A methionine on a loop lies in the middle of this binding site, flanked by prolines, a threonine and stretches of accessible backbone. The target is a DUF2769 domain-containing protein from Methanobacteriaceae, and the sequence used may be one domain of it.

Target sequence: MDKFEELIAELNELSDEDKNQRIRELEADCVCPICPTFNQCAKDAGENIFCLKEESNCINTEKGCMCPTCPFAAAYKIGVIHNFYCKRGGELKQREG

The starting design is a helical minibinder of 79 residues: GPLTPEDERALEQFAAFMRANSRLLVKHLFRHFEKYGAEGIADFLLANGFASRETAERLGKSEAFREAVRRILEEVLAQ

Structure prediction before any mutation:
Amino acid sequence: MDKFEELIAELNELSDEDKNQRIRELEADCVCPICPTFNQCAKDAGENIFCLKEESNCINTEKGCMCPTCPFAAAYKIGVIHNFYCKRGGELKQREG
Amino acid sequence: GPLTPEDERALEQFAAFMRANSRLLVKHLFRHFEKYGAEGIADFLLANGFASRETAERLGKSEAFREAVRRILEEVLAQ
């Protein structure tokens, strides 16, 4: 089980309240707001940390990907093989094929 | 040593990306590459389709390529 799978397992053991709090802490390191693919629609909707959540309802065009340089993605060894999470779906979705 | 045509293509794509993006993004990349070195550069090239996996890993370890990347980042940040 890799680091990302371990994180998912840890989150699934938490109550909904604790899981949401943990996710808010992880969002602090999210670089999506500075990414060229991130847009005003996504910003106004409060969307971020797509790798852990799900793809954006706002983002339709890939303009480059900052995921491999994101402290969160780097710490959990994601963002390279799978990327553009905001457009293509989160890490779990992309792992399914 | 001299970069191959493939290496130069990857460098050109990297340079275009940097020049098209915000100074905050470029500063973030500079710090990231300083922290993670060869692996950081390789991961970025691969994720953005600027190089194949094999090429990205080789370029990340290339001192000539890393110096070229550093020069571009510094030039963009100096503007």

Nothing here is measured: the structures and every effect on binding are a prediction model's estimates, plausible at best. Each variant is built on the running best, initially the starting design, and compared with it. Swaps always refer to binder residues.

## Variant 1: position 48

Asn48Glu sends computed binding sharply down. In the binder's third helix, Asn48 rests against the target's Cys65 and hydrogen-bonds to its backbone, whereas the glutamate version cannot be placed reliably. Glutamate is longer, charged and lacks the amide's hydrogen-bond donor, so it probably cannot reproduce that fit.

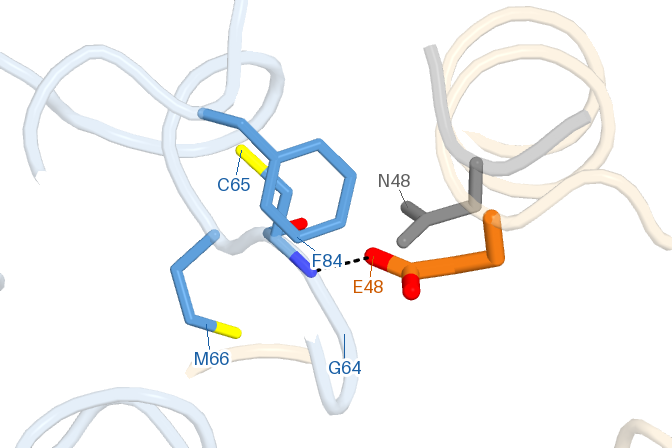
Asn48Glu near Gly64, Cys65 and Met66, with the old side chain gray, the new one orange and target residues blue. Here and below, any dashes link polar atoms that lie close in one sampled model; the text goes by what most predictions agree on, which may be fewer bonds.

## Variant 2: position 17

Phe17Tyr is disfavored by the calculation. Phe17, in the first helix, lies against the target's Pro36, Gly64 and Met66; with tyrosine, the binder's placement becomes uncertain. The only addition is a hydroxyl, which suggests that this largely nonpolar patch offers it too little room or no hydrogen-bond partner.

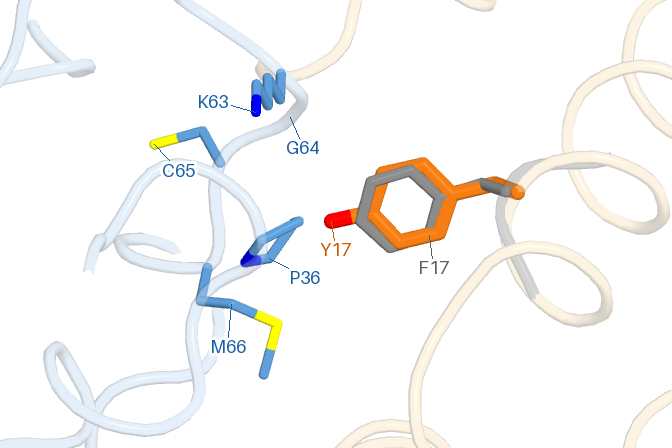
Phe17Tyr beside the target's Pro36, Gly64 and Met66.

## Variant 3: positions 17, 24 and 36

Phe17Glu, Leu24Phe and Tyr36Gly together score far below the running best. A charge replaces the ring at 17. In the second helix, the leucine touching the target's Ile34 grows bulkier, and a tyrosine that grazes the target's Ala74 becomes glycine, which tends to loosen helices. No dependable complex emerges, and any of the three could be responsible.

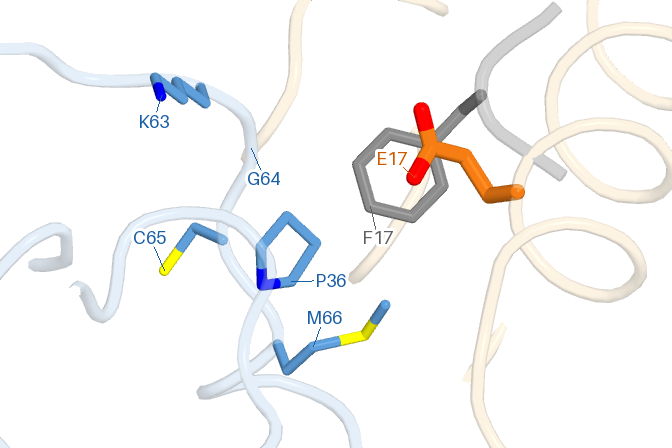
Phe17Glu with the target's Pro36, Gly64 and Met66.

## Variant 4: positions 17, 21 and 43

With Phe17Asn, Asn21Met and Asp43Tyr, computed binding goes down. The binder's Phe17 and its loop residue Asn21 both lean on the target's Pro36, while Asp43 in the third helix meets the target's Val80. The new contacts are too uncertain to read. A small polar amide probably covers Pro36 less well than a ring, though the other swaps may contribute.

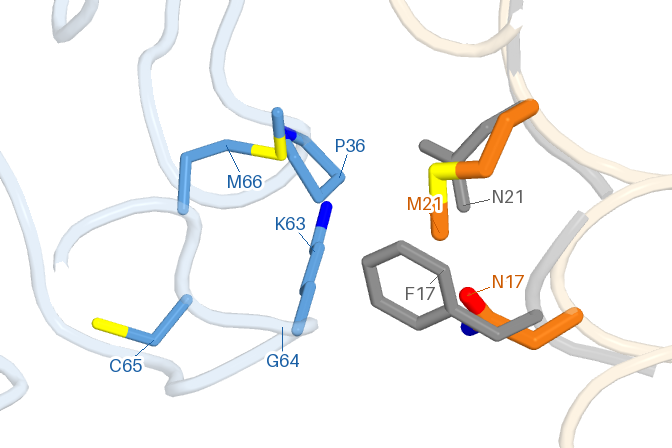
Phe17Asn and Asn21Met near the target's Pro36, Gly64 and Met66.

## Variant 5: positions 17, 43 and 44

The combination of Phe17Arg, Asp43Glu and Phe44Ala is inferior by the score. It lengthens the acid beside the target's Val80 and removes both the ring at 17 and the third-helix ring that presses on the target's Thr69. Losing that much nonpolar surface could explain why the model finds no convincing arrangement.

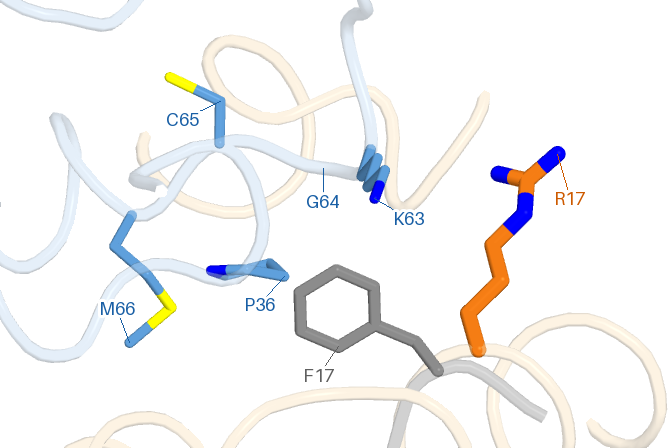
Phe17Arg, laid onto the earlier design's pose, by the target's Pro36, Gly64 and Met66.

## Variant 6: positions 44, 47 and 53

The calculation disfavors Phe44Tyr, Ala47Leu and Arg53Lys as a set. Originally the binder's Phe44 touches the target's Thr69, Ala47 sits against Pro68, and Arg53 in the fourth helix only brushes Ile81. The variant's position is unresolved. Extra bulk at 44 or 47 may crowd a close fit, but neither swap is isolated.

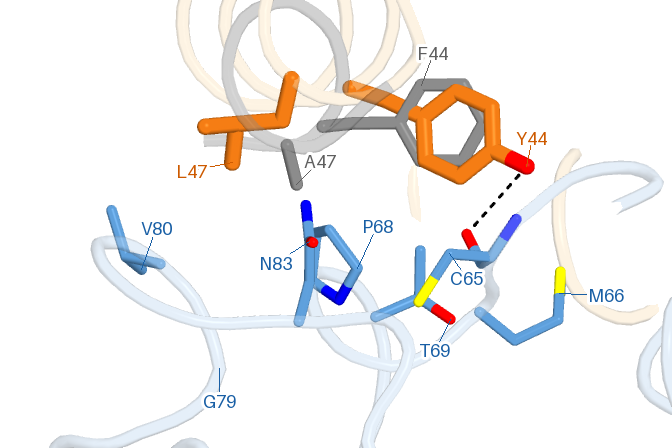
Phe44Tyr and Ala47Leu near the target's Pro68, Thr69 and Val80.

## Variant 7: position 53

Arg53Val leaves computed binding about level. The arginine's marginal contact with the target's Ile81 disappears, and valine makes no lasting contact in its place. Trading a long, charged side chain for a short, nonpolar one to so little effect suggests that this position is peripheral. The running best keeps arginine.

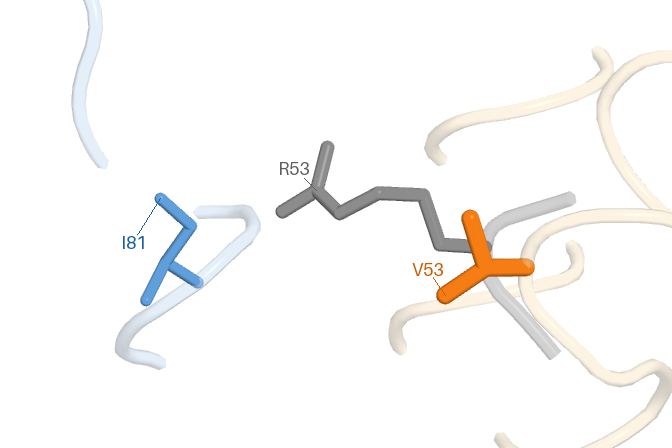
Arg53Val and the target's Ile81.

## Variant 8: positions 28, 46 and 47

His28Phe, Leu46Pro and Ala47Asn score below the running best. His28, in the second helix, nestles against the target's Ile34, Met66 and Thr69, and hydrogen-bonds with that threonine, including its backbone. Phenylalanine cannot make such bonds. Proline may also distort the third helix where Leu46 skims the target's Val80, and asparagine adds polar bulk beside Pro68. Without a trustworthy pose, these explanations cannot be separated.

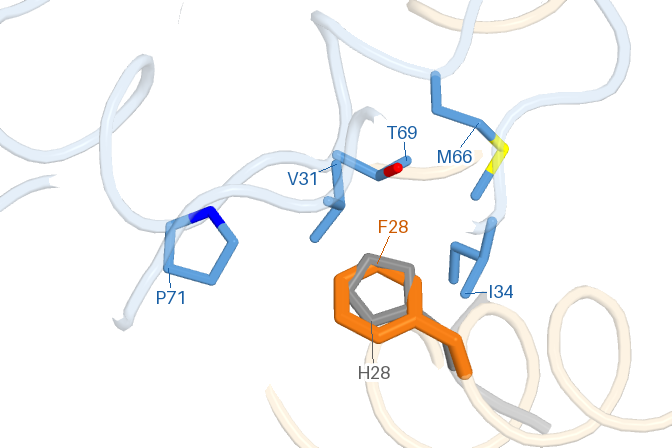
His28Phe among the target's Ile34, Met66 and Thr69.

## Variant 9: positions 28, 44 and 47

Computed binding falls steeply with His28Thr, Phe44Tyr and Ala47His. Threonine can form hydrogen bonds, but it is probably too short to reach the target's Thr69 as the binder's histidine does. The other swaps add a hydroxyl near Thr69 and a ring beside the target's Pro68. The complex is poorly defined, and the loss belongs to the trio as a whole.

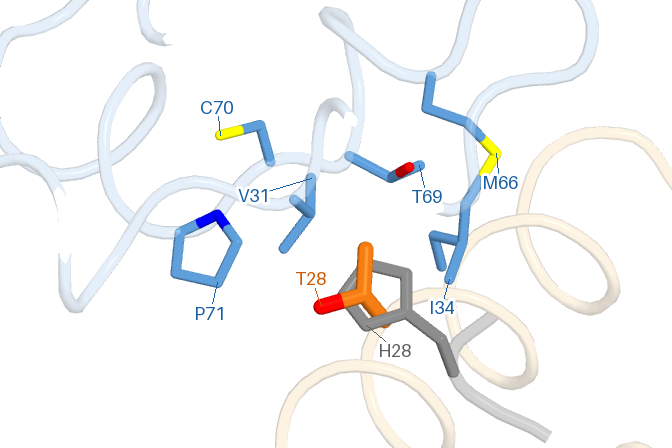
His28Thr facing the target's Ile34, Met66 and Thr69.

## Variant 10: position 53

Arg53Ala scores about the same as the running best and is not carried forward. Like valine, alanine gives up the faint touch on the target's Ile81. Cutting the side chain back to a methyl group strengthens the inference that the arginine contributes little.

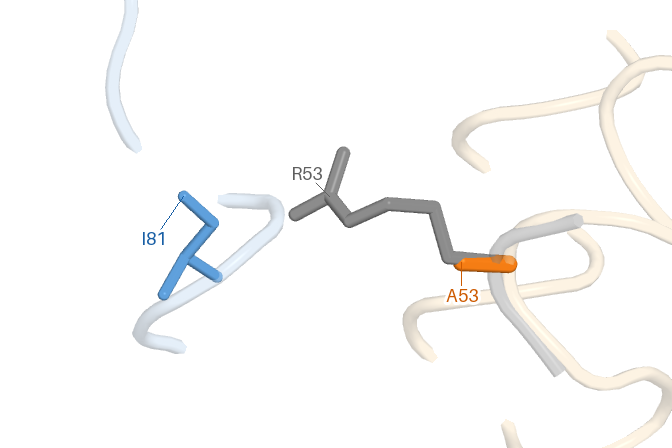
Arg53Ala and the target's Ile81.

## Variant 11: positions 29, 43 and 44

Leu29Ala, Asp43Tyr and Phe44Tyr are strongly disfavored by the calculation. Leu29, in the second helix, covers the target's Met66 and Thr69, and alanine may leave a gap there. The tyrosines also enlarge the side chains facing the target's Val80 and Thr69. No reliable binding mode remains to show which change matters most.

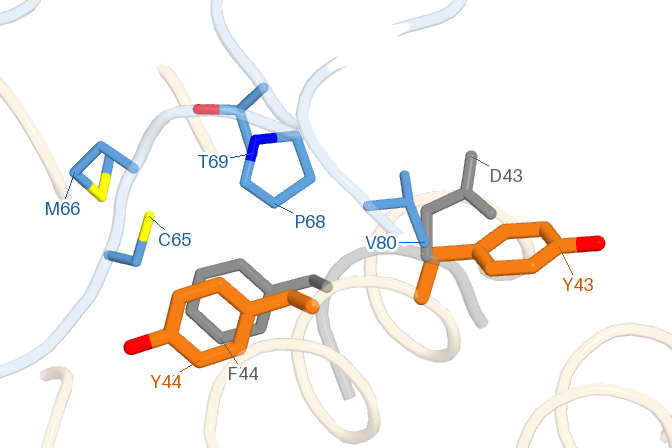
Phe44Tyr and Asp43Tyr, laid onto the earlier design's pose, near the target's Pro68, Thr69 and Val80.

## Variant 12: position 29

Leu29Tyr alone is far inferior by the score. Leucine offers a purely nonpolar surface to the target's Met66 and Thr69, and with tyrosine the model cannot settle on a placement. One possibility is that the hydroxyl, held at the end of a rigid ring, lands where it cannot be accommodated.

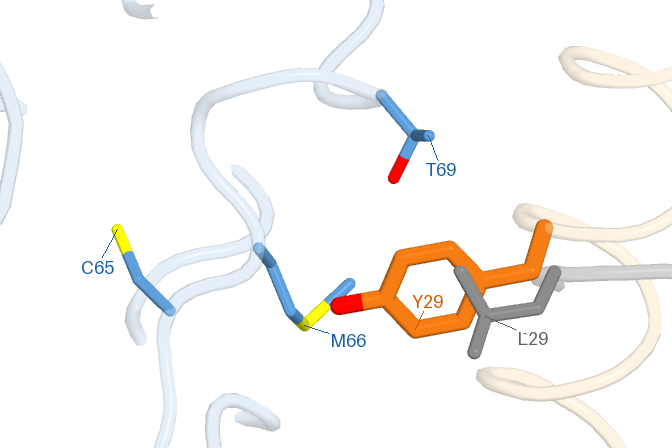
Leu29Tyr next to the target's Cys65, Met66 and Thr69.

## Variant 13: positions 28, 32 and 43

His28Trp, His32Tyr and Asp43Glu bring computed binding down. Both histidines, a turn apart on the second helix, contact the target's Thr69, and the aspartate contacts Val80. All three replacements are larger, and their contacts cannot be assigned with confidence. Tryptophan retains a hydrogen-bond donor, but may not present it where His28 does.

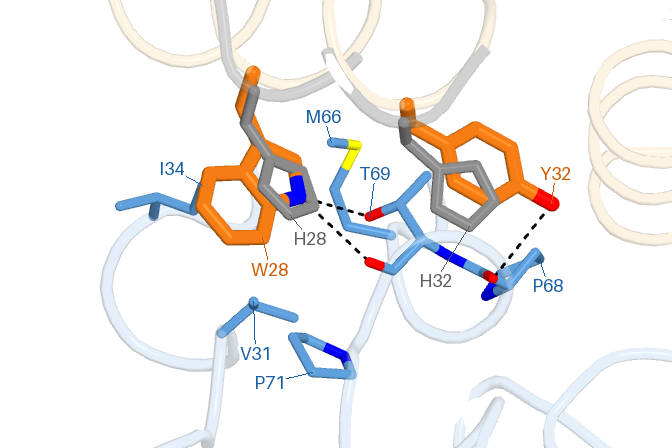
His28Trp and His32Tyr around the target's Ile34, Met66 and Thr69.

## Variant 14: position 22

Ser22Pro scores far above the running best and takes its place. Neither serine nor proline at this loop position keeps a contact with the target, but the binder's Phe44 now reaches Met66. The contacts alone do not explain so large a gain. Proline restricts backbone motion, so it may steady the turn between the first two helices and help present their side chains.

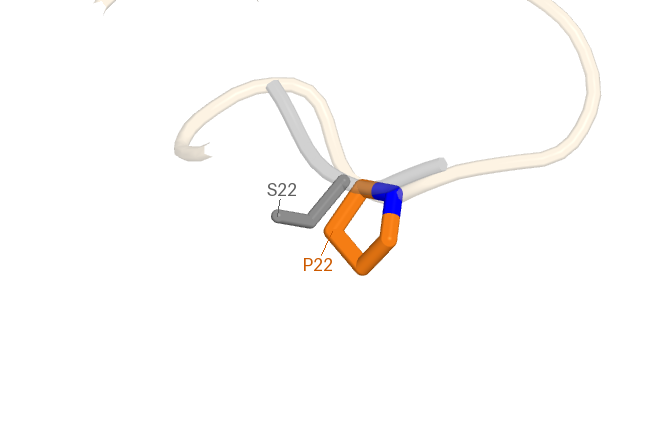
Ser22Pro, with no target residue close enough to be drawn.

## Variant 15: position 17

Phe17Arg, made alone on the Pro22 design, lowers computed binding greatly. The ring's packing against the target's Pro36, Gly64 and Met66 gives way to an uncertain pose. Here the arginine's effect is isolated. Together with the tyrosine result, it suggests that this patch suits a flat hydrocarbon surface without a polar or charged tip.

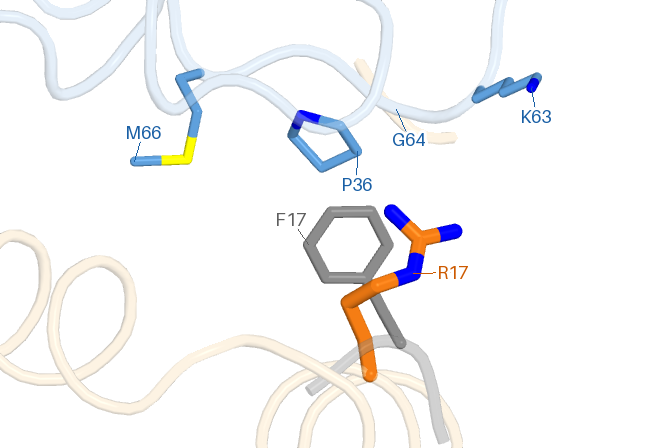
Phe17Arg against the target's Pro36, Gly64 and Met66.

## Variant 16: positions 29, 41 and 45

Leu29Phe, Ile41Ala and Leu45Phe are favored by the calculation, and all three join Pro22 in the running best. Phe29 keeps leucine's contact with the target's Thr69 but not with Met66. The binder's Leu24 also parts from the target's Ile34, and His28 from Met66. Positions 41 and 45, in the third helix, have no persistent target contact before or after.

These lost contacts do not account for an improvement; repacking inside the binder might, though no single swap can be credited. A ring is evidently acceptable at 29 in this setting, so tyrosine's earlier penalty may reflect its hydroxyl or its different neighbors.

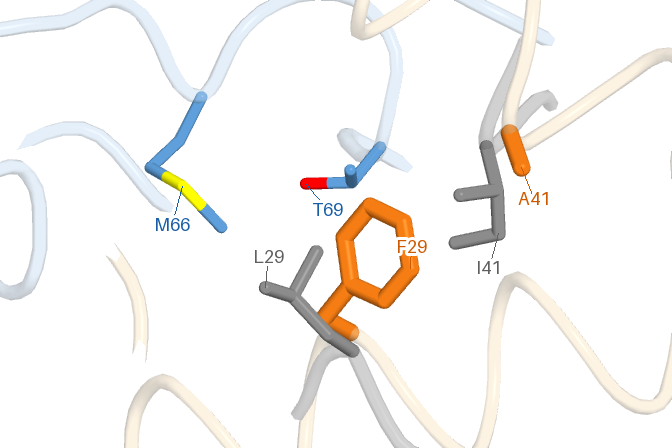
Leu29Phe and Ile41Ala, with the target's Met66 and Thr69.

## Variant 17: positions 43, 46 and 48

Asp43Asn, Leu46Glu and Asn48His come out far inferior by the score. The first two remove one negative charge and add another near the target's Val80. The third replaces the amide bonded to the backbone of the target's Cys65 with a bulkier ring. The pose becomes doubtful. Disturbing that bond would agree with the Asn48Glu result, but the other swaps could share responsibility.

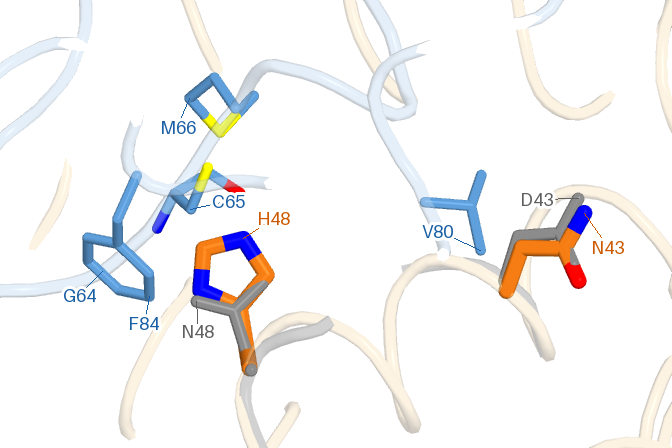
Asn48His and Asp43Asn, laid onto the earlier design's pose, near the target's Cys65, Met66 and Val80.

## What the predictions favor

The overall best is variant 16, carrying Ser22Pro, Leu29Phe, Ile41Ala and Leu45Phe. Its computed binding is far above that of the start, and its interface is modelled with confidence.

Final sequence: GPLTPEDERALEQFAAFMRANPRLLVKHFFRHFEKYGAEGAADFFLANGFASRETAERLGKSEAFREAVRRILEEVLAQ

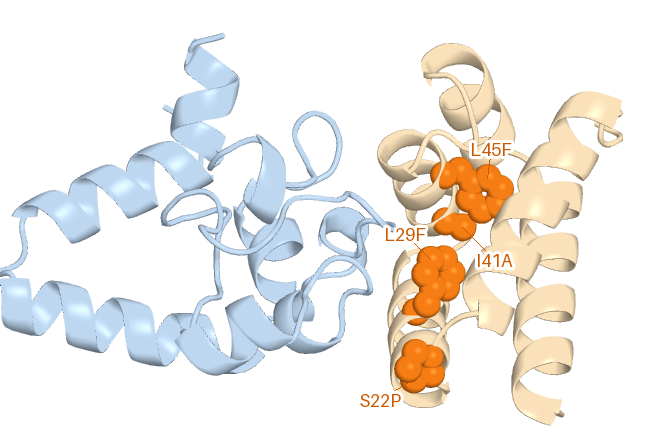
The final complex, with the target pale blue, the binder pale orange and side chains that differ from the start as orange spheres.

The predictions favor nonpolar cover around the target's Met66, supplied by the binder's Phe17, Leu25 and Phe44. Phe17 also spans Gly64 and Pro36, sharing the latter with Asn21. The target's Thr69 is enclosed by the binder's His28, Phe29, His32 and Phe44. At the edge, the binder's Asp43 meets Val80, and its small Ala47 fits against Pro68 and Asn83.

The favored polar anchors are a histidine at 28, hydrogen-bonded to the target's Thr69, and an asparagine at 48, bonded to the backbone of Cys65. Behind the interface, the calculation prefers proline at 22 and the combination of Phe29, Ala41 and Phe45, while position 53 appears largely indifferent.

The clearest things to avoid, each disfavored on its own, are tyrosine or arginine at 17, tyrosine at 29 and glutamate at 48. Replacing His28, Asp43 or Phe44, or enlarging Ala47, also accompanies lower computed binding, but only alongside other swaps, so those cautions are less certain.